Minibinder design against a Fur family regulator from Ezakiella

The starting design is a 77-residue minibinder that lays its first helix, along with the strand and loop before it, against a mostly helical surface of the target, a Fur family transcriptional regulator from Ezakiella. All structures and binding effects described here are computed, and nothing has been measured.

Target sequence: MGLDRNQVKSILNDNGYKFTTPRRHIYNFFNTTKSHFTIQEAIAELEKDHDVGTATIYRNIVLFNKLGILDKVVLKDNVVRYEIKNIKRDHNHMICSCCGKVIETMRKPVPGLLKLAEDEGFLVEDYELNFYGLCKDCQKTCKCKEADKNKGACDH

Starting binder sequence: GRMVADDIATAAEFLEAAALAPRLARDEKVDEVVFLLNFAPDERVQERARRFLEERGYRVEFERQPDGSWIVTVRRQ

A model of the two together, with the target as the first chain:
């Protein structure tokens, strides 16, 4: 569960911003989905509903990131995506090494890994857990697997 | 008038923002969109942005400032 509406309003007000109708639309879009989006993708979806302009969406996604309402997610593909800041909701990413698909899954507790950090006297304030492998579809058809059999064009 | 987009820290952020510049200019009803970069765009990044925008009727100027920062001005022709 990410930041709720009252938390977002408070963050905006504390920084001199009002929680306007366009900002509410942008928040609702990110809060009701369980995915991350580029700015272009968010614009395409938000324009469907719309009296929110492209510049308004662009500026407010950037603002929400500066204020900690949205987090940037940059994975191996180096594409910048945004998602609602997950203060209490845990999601891990599973990245298909063949097609690049990103699957979100609910984070499970990892007490054993956190205990390793604590045993070293390290205070863990946050962590990311990304899995790299093959999605269901690519396990059957991935050219990385066929390349290993035929040629070294793709390396695991 | 003009629209200014600041705090662009990576080539990926810049290329996405530059791709949006024609729409930003139309939505804001301005002649220029200006990007303030916190990184130095290499020649490939500059060429890619220029090609995309010039194909769409925009002129692009890249200017390195004395402090090492970069300003990118996108104008409608």
């Amino acid at each position: 569960m990410g930041l709720d509406r009252n938390q977002v309003k408070s963050i905006l007000n504390d920084n001199g911003y009002k929680f306007t109708t366009p900002r509410r639309h942008i928040y609702n879009f990110f809060n009701t989905t369980k995915s991350h989006f580029t700015i272009q993708e968010a614009i395409a979806e938000l324009e469907k509903d719309h009296d929110v302009g492209t510049a308004t969406i662009y500026r407010n996604i950037v603002l929400f990131n500066k204020l900690g309402i949205l987090d940037k997610v940059v994975l191996k593909d180096n594409v910048v995506r945004y998602e609602i800041k997950n203060i209490k909701r845990d999601h891990n990413h599973m990245i298909c090494s063949c097609c690049g698909k990103v699957i979100e899954t609910m984070r499970k507790p990892v007490p054993g890994l956190l205990k390793l950090a604590e045993d070293e006297g390290f205070l863990v304030e946050d962590y990311e857990l990304n899995f790299y492998g093959l999605c269901k579809d690519c396990q059957k058809t991935c050219k990385c697997k066929e390349a290993d059999k035929n040629k070294g064009a793709c390396d695991h | 008038g003009r629209m200014v987009a600041d705090d662009i820290a990576t080539a990926a952020e810049f290329l996405e923002a530059a791709a949006l510049a024609p729409r930003l200019a139309r939505d804001e009803k301005v002649d220029e969109v200006v990007f303030l970069l916190n990184f130095a765009p290499d020649e490939r990044v500059q060429e890619r942005a220029r090609r995309f925008l010039e194909e769409r009727g925009y002129r692009v100027e890249f200017e390195r400032q004395p402090d090492g920062s970069w300003i990118v001005t996108v104008r409608r022709q």

Binder M3, A5, A17 and L24 gather around target Y58, while binder L20 rests on target I39, Q40 and I43. Binder E16 and D27 hydrogen bond to the target's backbone. Salt bridges join binder D6 and D7 to target K66, binder E13 to target K72, binder R23 to target E47, and binder E28 to target R59. Each step mutates the parent, meaning the best binder so far, and is compared with it.

Step 1. R to E at position 23 and L to I at position 24, both in the first helix, leave predicted binding about the same. Binder R23 pairs with target E47, whereas E23 only packs on target T54. The isoleucine keeps target A55 and Y58 but lets go of T54. New packing by binder V4 and L20 on target Y58 may offset the losses. The parent is retained.

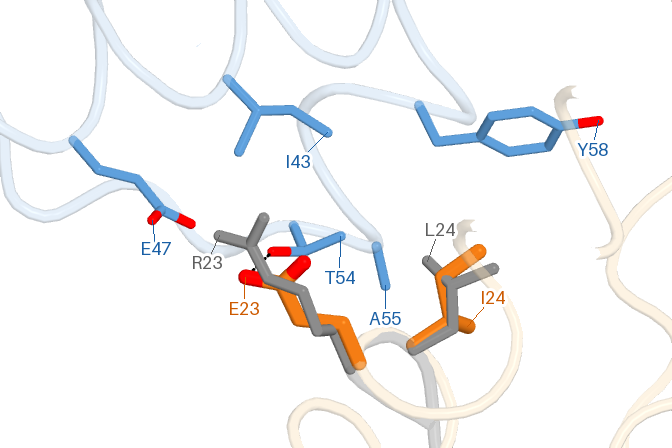
R to E at position 23 and L to I at position 24 near target E47, T54, A55 and Y58, with old side chains gray, new ones orange and target residues blue. Only one of the repeated predictions is pictured each time, with dashes for its possible hydrogen bonds; some don't hold up in repeat predictions, and the text doesn't count them.

Step 2. With A to M at position 5 and E to Q at position 16, the modelled interface improves. The loop methionine packs on target Y58 as alanine does, with more nonpolar surface to offer. In the helix, position 16 trades hydrogen bonds to the backbone of target I39 and Q40 for packing on target V79 and V80 and a bond to the V80 backbone. A neutral amide may suit that nonpolar spot better than a charge, though either mutation could be responsible. Both are carried forward.

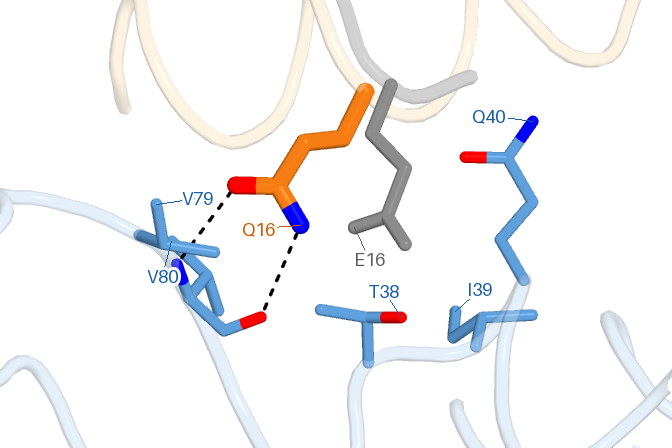
E to Q at position 16, with target I39, Q40, V79 and V80.

Step 3. L to I at position 24, this time with E to L at position 28, is predicted to weaken binding sharply. The isoleucine exchanges target T54 for Y58, and the leucine packs on target A55 as the glutamate does. Binder M3 loses target A55, and binder D27 loses its hydrogen bond to the target T54 side chain. These modest shifts do not readily explain so large a drop. The parent stands.

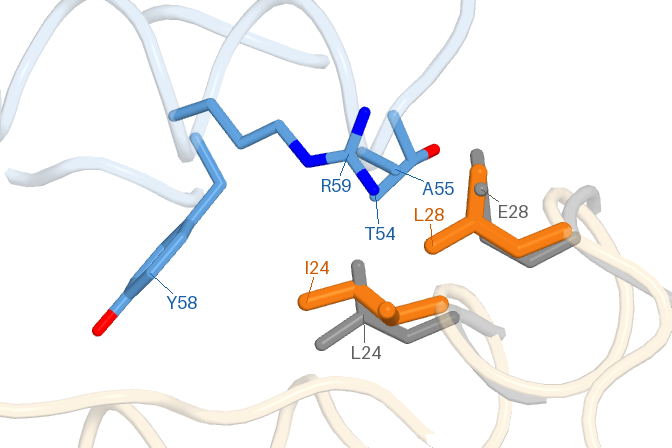
L to I at position 24 and E to L at position 28, with target T54, A55, Y58 and R59.

Step 4. L to F at position 24, on its own, is predicted to strengthen binding. The parent's leucine touches target T54 and A55, and the phenylalanine keeps both while also reaching Y58. The larger side chain probably fills this patch more fully, outweighing the loss of binder L20's contact with target I39. The variant becomes the parent.

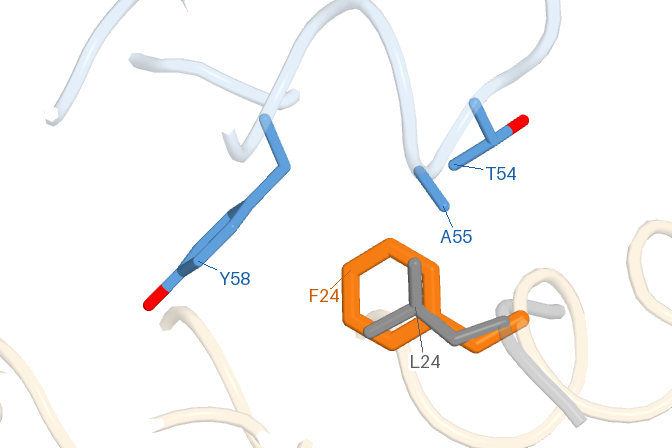
L to F at position 24, with target T54, A55 and Y58.

Step 5. D to N at position 67 makes no appreciable difference to predicted binding. Neither side chain in this binder loop has a steady contact with the target, so removing the charge probably goes unfelt at the interface. The mutation is not kept.

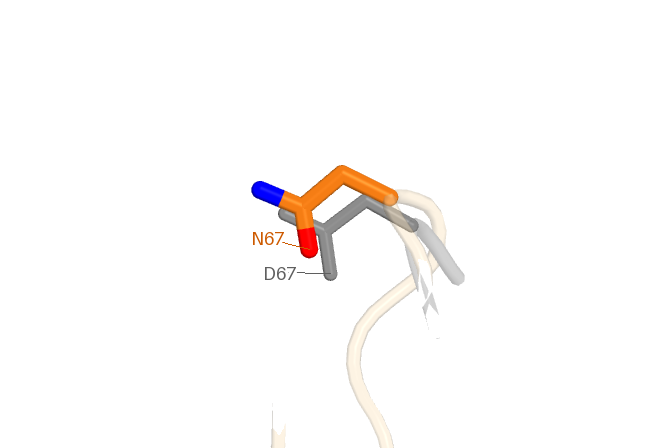
D to N at position 67, with no target residue near enough to be drawn.

Step 6. After D to N at position 7, E to R at position 13 and F to L at position 24, the modelled interface deteriorates badly. The variant cannot be placed reliably, so only the parent's contacts offer clues. Binder D7 and E13 pair with target K66 and K72; asparagine removes one charge and arginine reverses the other. The leucine also undoes step 4. All three could contribute, and none is kept.

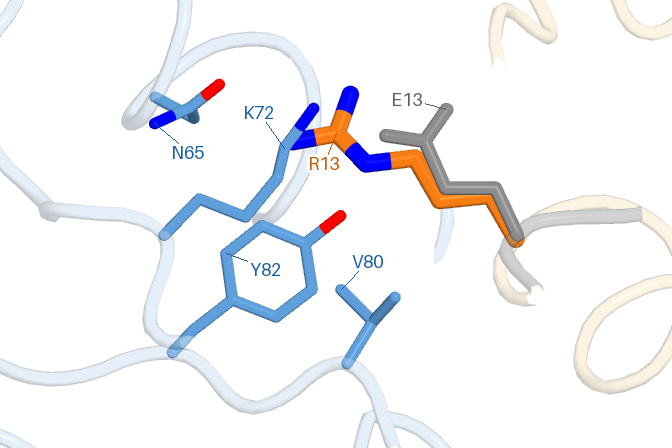
E to R at position 13, laid onto the parent's pose, with target N65, K72, V80 and Y82.

Step 7. L to G at position 20 and D to E at position 27 bring a large predicted loss of binding, and the binder's position becomes uncertain. In the parent, L20 packs on target Q40 and I43, and D27 hydrogen bonds to target T54. Glycine removes that packing and tends to destabilize helices, making it the likelier cause, although it is not tested alone. The parent is unchanged.

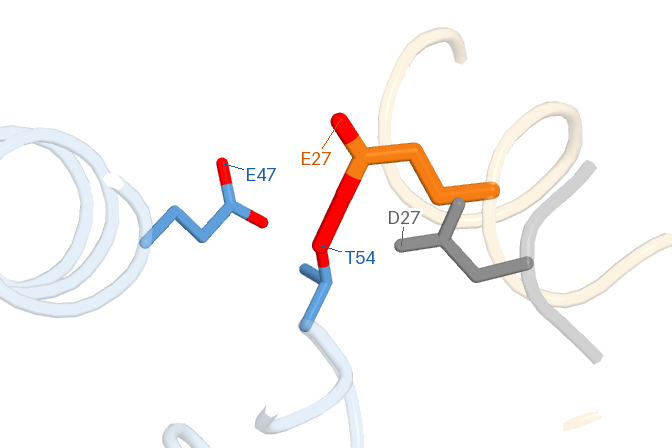
D to E at position 27, with target E47 and T54.

Step 8. D to E at position 27, E to R at position 32 and L to P at position 36 together are predicted to strengthen binding. The aspartate bonds to target T54 but sits close to the like charge of target E47. The longer glutamate avoids that approach and adds a bond to the T54 backbone, a plausible source of the gain. Positions 32 and 36, in the binder's second strand, have no steady target contact before or after, but could act through the fold. All three enter the parent.

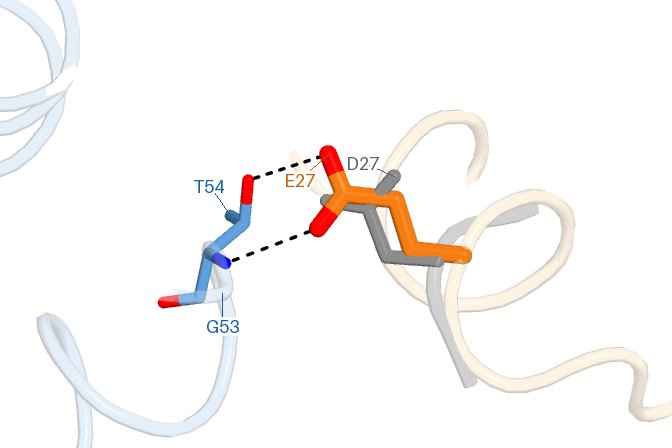
D to E at position 27, with target G53 and T54.

Step 9. The modelled interface deteriorates greatly with M to I at position 5, Q to N at position 16 and A to L at position 17. The isoleucine keeps target Y58 but loses R59, and binder V4 loses its backbone hydrogen bond to that arginine. The shorter asparagine gives up target V80 and only grazes T38 and Q40. The leucine still packs on target Y58, though its bulk may shift the helix. The variant is set aside.

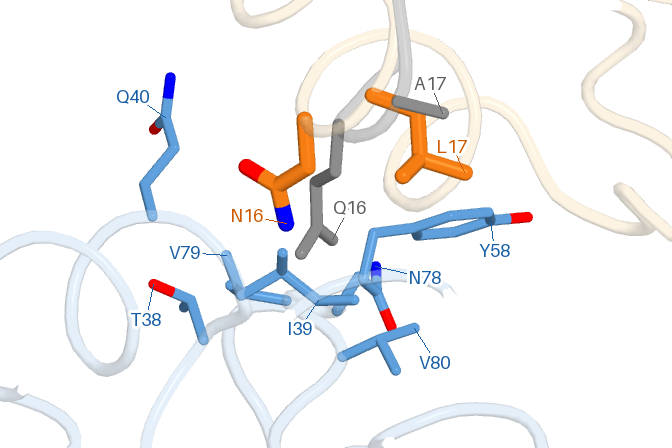
Q to N at position 16 and A to L at position 17, with target T38, Q40, Y58 and V80.

Step 10. A to L at position 9, F to M at position 24 and V to I at position 74 improve the modelled interface. Methionine covers the same target residues as phenylalanine, T54, A55 and Y58, and its flexibility may let neighbours settle closer: binder L20 and R23 now pack on target T54. Binder D6 gains target V62, while binder D7 loses its salt bridge to target K66. The loop leucine just brushes target K72, and position 74, in the fourth strand, still has no steady contact. Their separate effects are unknown, and all three are carried forward.

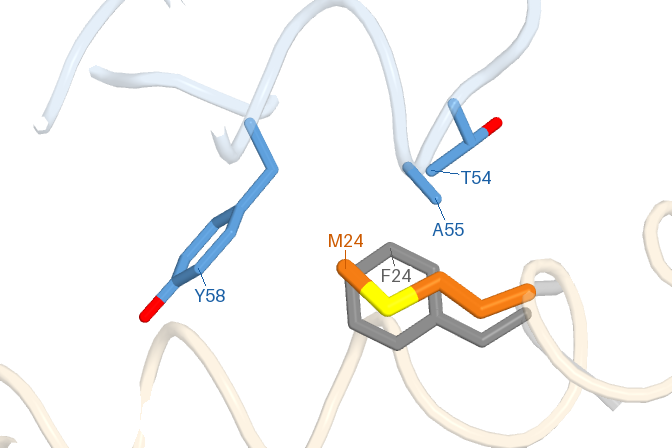
F to M at position 24, with target T54, A55 and Y58.

Step 11. A to K at position 12 and E to W at position 13 are predicted to weaken binding severely, with no dependable placement of the binder. The parent's A12 lightly touches target N78 and V80, while its E13 packs on target K72 and V80 and pairs with the lysine. Removing that acid and adding bulk and positive charge probably suits this corner poorly. Neither mutation is kept.

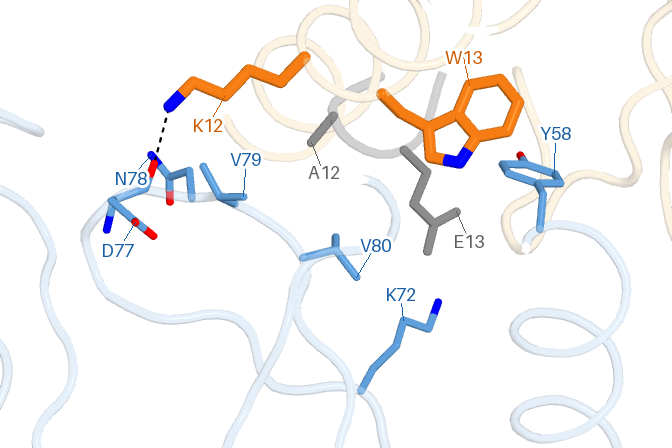
A to K at position 12 and E to W at position 13, with target K72, N78 and V80.

Step 12. Predicted binding falls steeply with M to S at position 5, R to N at position 23 and F to K at position 35, and the model finds no clear arrangement. Serine is probably too small to replace methionine on target Y58 and R59, and asparagine cannot form the salt bridge to target E47. Binder F35, in the second strand, only skims target Y58, but lysine there might disturb the fold. The parent remains.

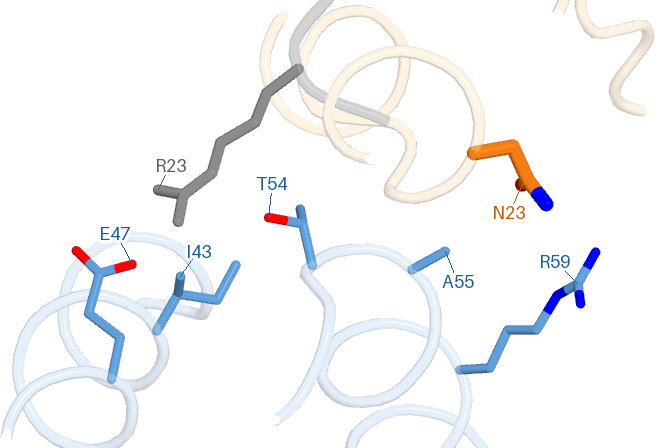
R to N at position 23, laid onto the parent's pose, with target I43, E47 and T54.

Step 13. M to A at position 5, Q to E at position 16 and E to S at position 27 make the modelled interface much worse and leave the pose unresolved. The first two reverse step 2, withdrawing methionine from target Y58 and R59 and putting a charge where glutamine meets target V80. Serine likely lacks the reach for glutamate's bonds to target T54. None is adopted.

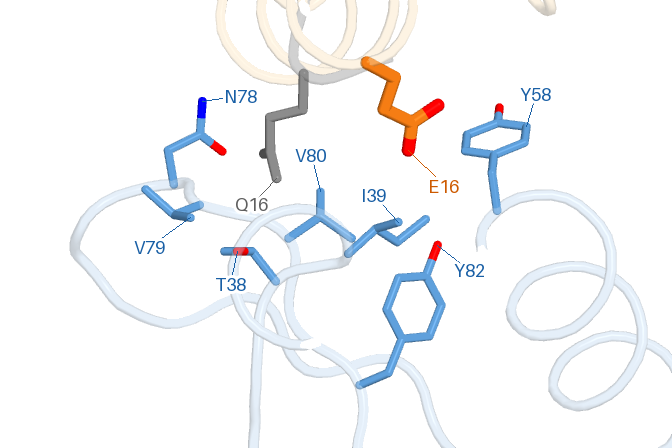
Q to E at position 16, laid onto the parent's pose, with target I39, V79 and V80.

Step 14. D to Y at position 6 and A to L at position 17 are predicted to weaken binding greatly. In the parent, D6 lies against target V62 and A17 against target Y58; the variant has no trustworthy pose. Both replacements are larger, so crowding is plausible. Leucine at 17 also appears in step 9, though again with other changes. The parent stands.

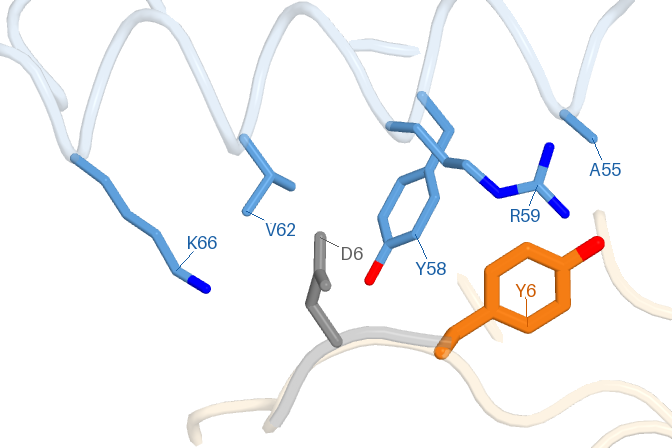
D to Y at position 6, with target Y58, R59, V62 and K66.

Step 15. With M to Q at position 5, L to F at position 20 and F to Y at position 35, the modelled interface deteriorates markedly and the docking is uncertain. Glutamine makes the contact with target Y58 and R59 more polar. A rigid ring may not fit where leucine meets target Q40, I43 and T54, and tyrosine adds a hydroxyl to a residue at the fringe of target Y58. The variant is dropped.

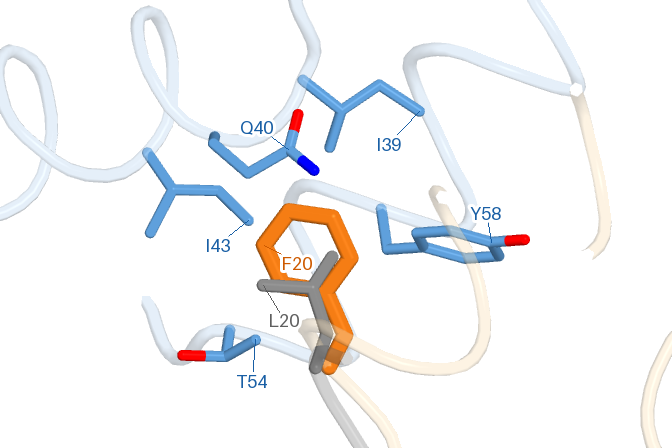
L to F at position 20, with target Q40, I43 and T54.

Step 16. A large predicted weakening follows M to I at position 3, D to G at position 6 and E to R at position 28, with no settled pose. The parent's M3 makes only slight contact with target A55 and R59. Glycine removes the side chain resting on target V62 and may loosen the loop. Arginine, replacing a glutamate that packs on target A55, could be repelled by nearby target R59. The parent is retained.

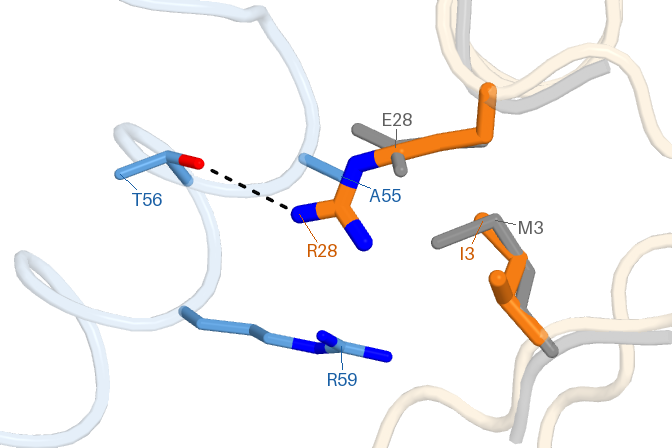
M to I at position 3 and E to R at position 28, with target A55, T56 and R59.

Step 17. M to I at position 5 and R to E at position 23 are predicted to weaken binding. As in step 9, isoleucine keeps target Y58, while its own contact with target R59 and binder V4's backbone bond to it disappear. The glutamate still packs on target T54 but loses the hydrogen bond there and the salt bridge to target E47. Since step 1 tolerates this charge reversal in another setting, it cannot be assigned the whole loss. Neither mutation is kept.

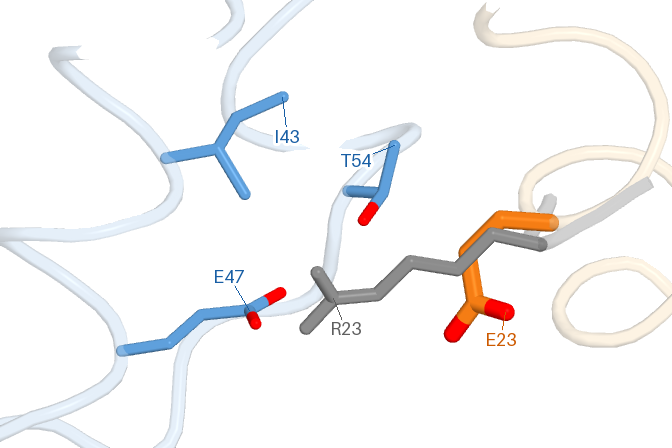
R to E at position 23, with target I43, E47 and T54.

Step 18. E to D at positions 13, 27 and 28 causes the modelled interface to deteriorate sharply. Binder D13 keeps the salt bridge to target K72 but loses its packing on K72 and V80. Binder D27 still bonds to target T54 but sits near the like charge of target E47, and binder D28 scarcely reaches target A55. Binder Q16 also moves from target V80 to I39. With every charge preserved, shorter reach and aspartate's poorer fit in helices are likely reasons. The parent is unchanged.

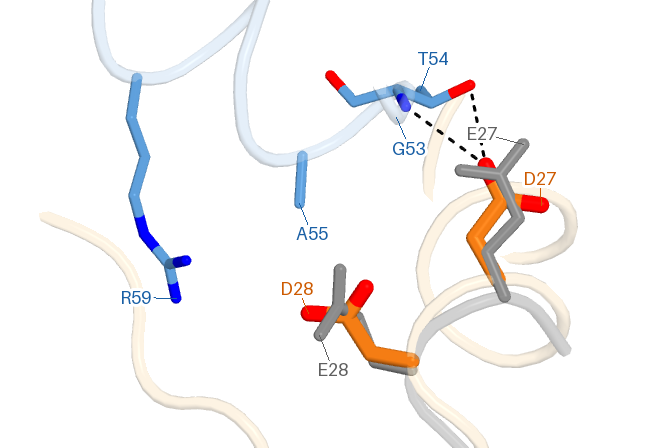
E to D at positions 27 and 28, with target G53, T54, A55 and R59.

The best design overall comes from step 10 and accumulates the mutations of steps 2, 4, 8 and 10, with methionine superseding phenylalanine at position 24. Its interface is modelled with confidence, and it is predicted to bind far more strongly than the starting design.

Final binder sequence: GRMVMDDILTAAEFLQAAALAPRMAREEKVDRVVFPLNFAPDERVQERARRFLEERGYRVEFERQPDGSWIVTIRRQ

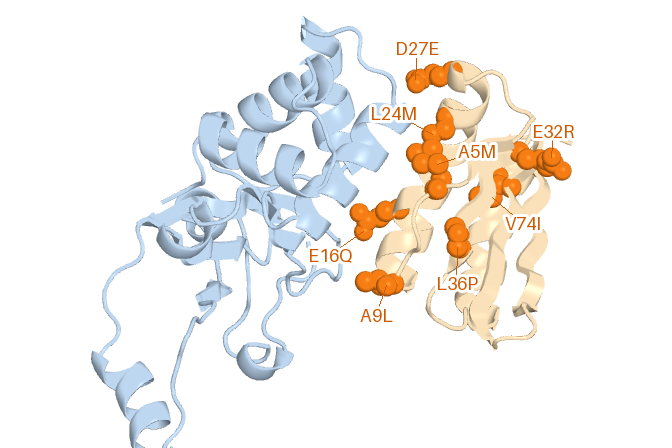
The whole final complex, with the target pale blue, the binder pale orange and side chains that differ from the start as orange spheres.

The predictions favor a nonpolar centre around target Y58: methionine at binder position 5, alanine at 17, and methionine or phenylalanine at 24, which also covers target T54 and A55. Leucine at binder position 20 extends this packing to target Q40 and I43. Around the centre, they favor long polar side chains on the binder: glutamate at 13 for target K72, glutamine at 16 for the target V80 backbone, arginine at 23 for target E47, and glutamate at 27 and 28 for target T54 and A55. Binder V4 adds a backbone bond to target R59, and binder D6 rests on target V62.

Variants fare worse in the predictions when they shorten these polar side chains, remove the acid at 13 or 28, replace the methionine at 5 or the leucine at 20, or add bulk at 6 or 17. Those warnings come from combined mutations, so they are less certain for any one position than the isolated predicted gain from phenylalanine over leucine at 24.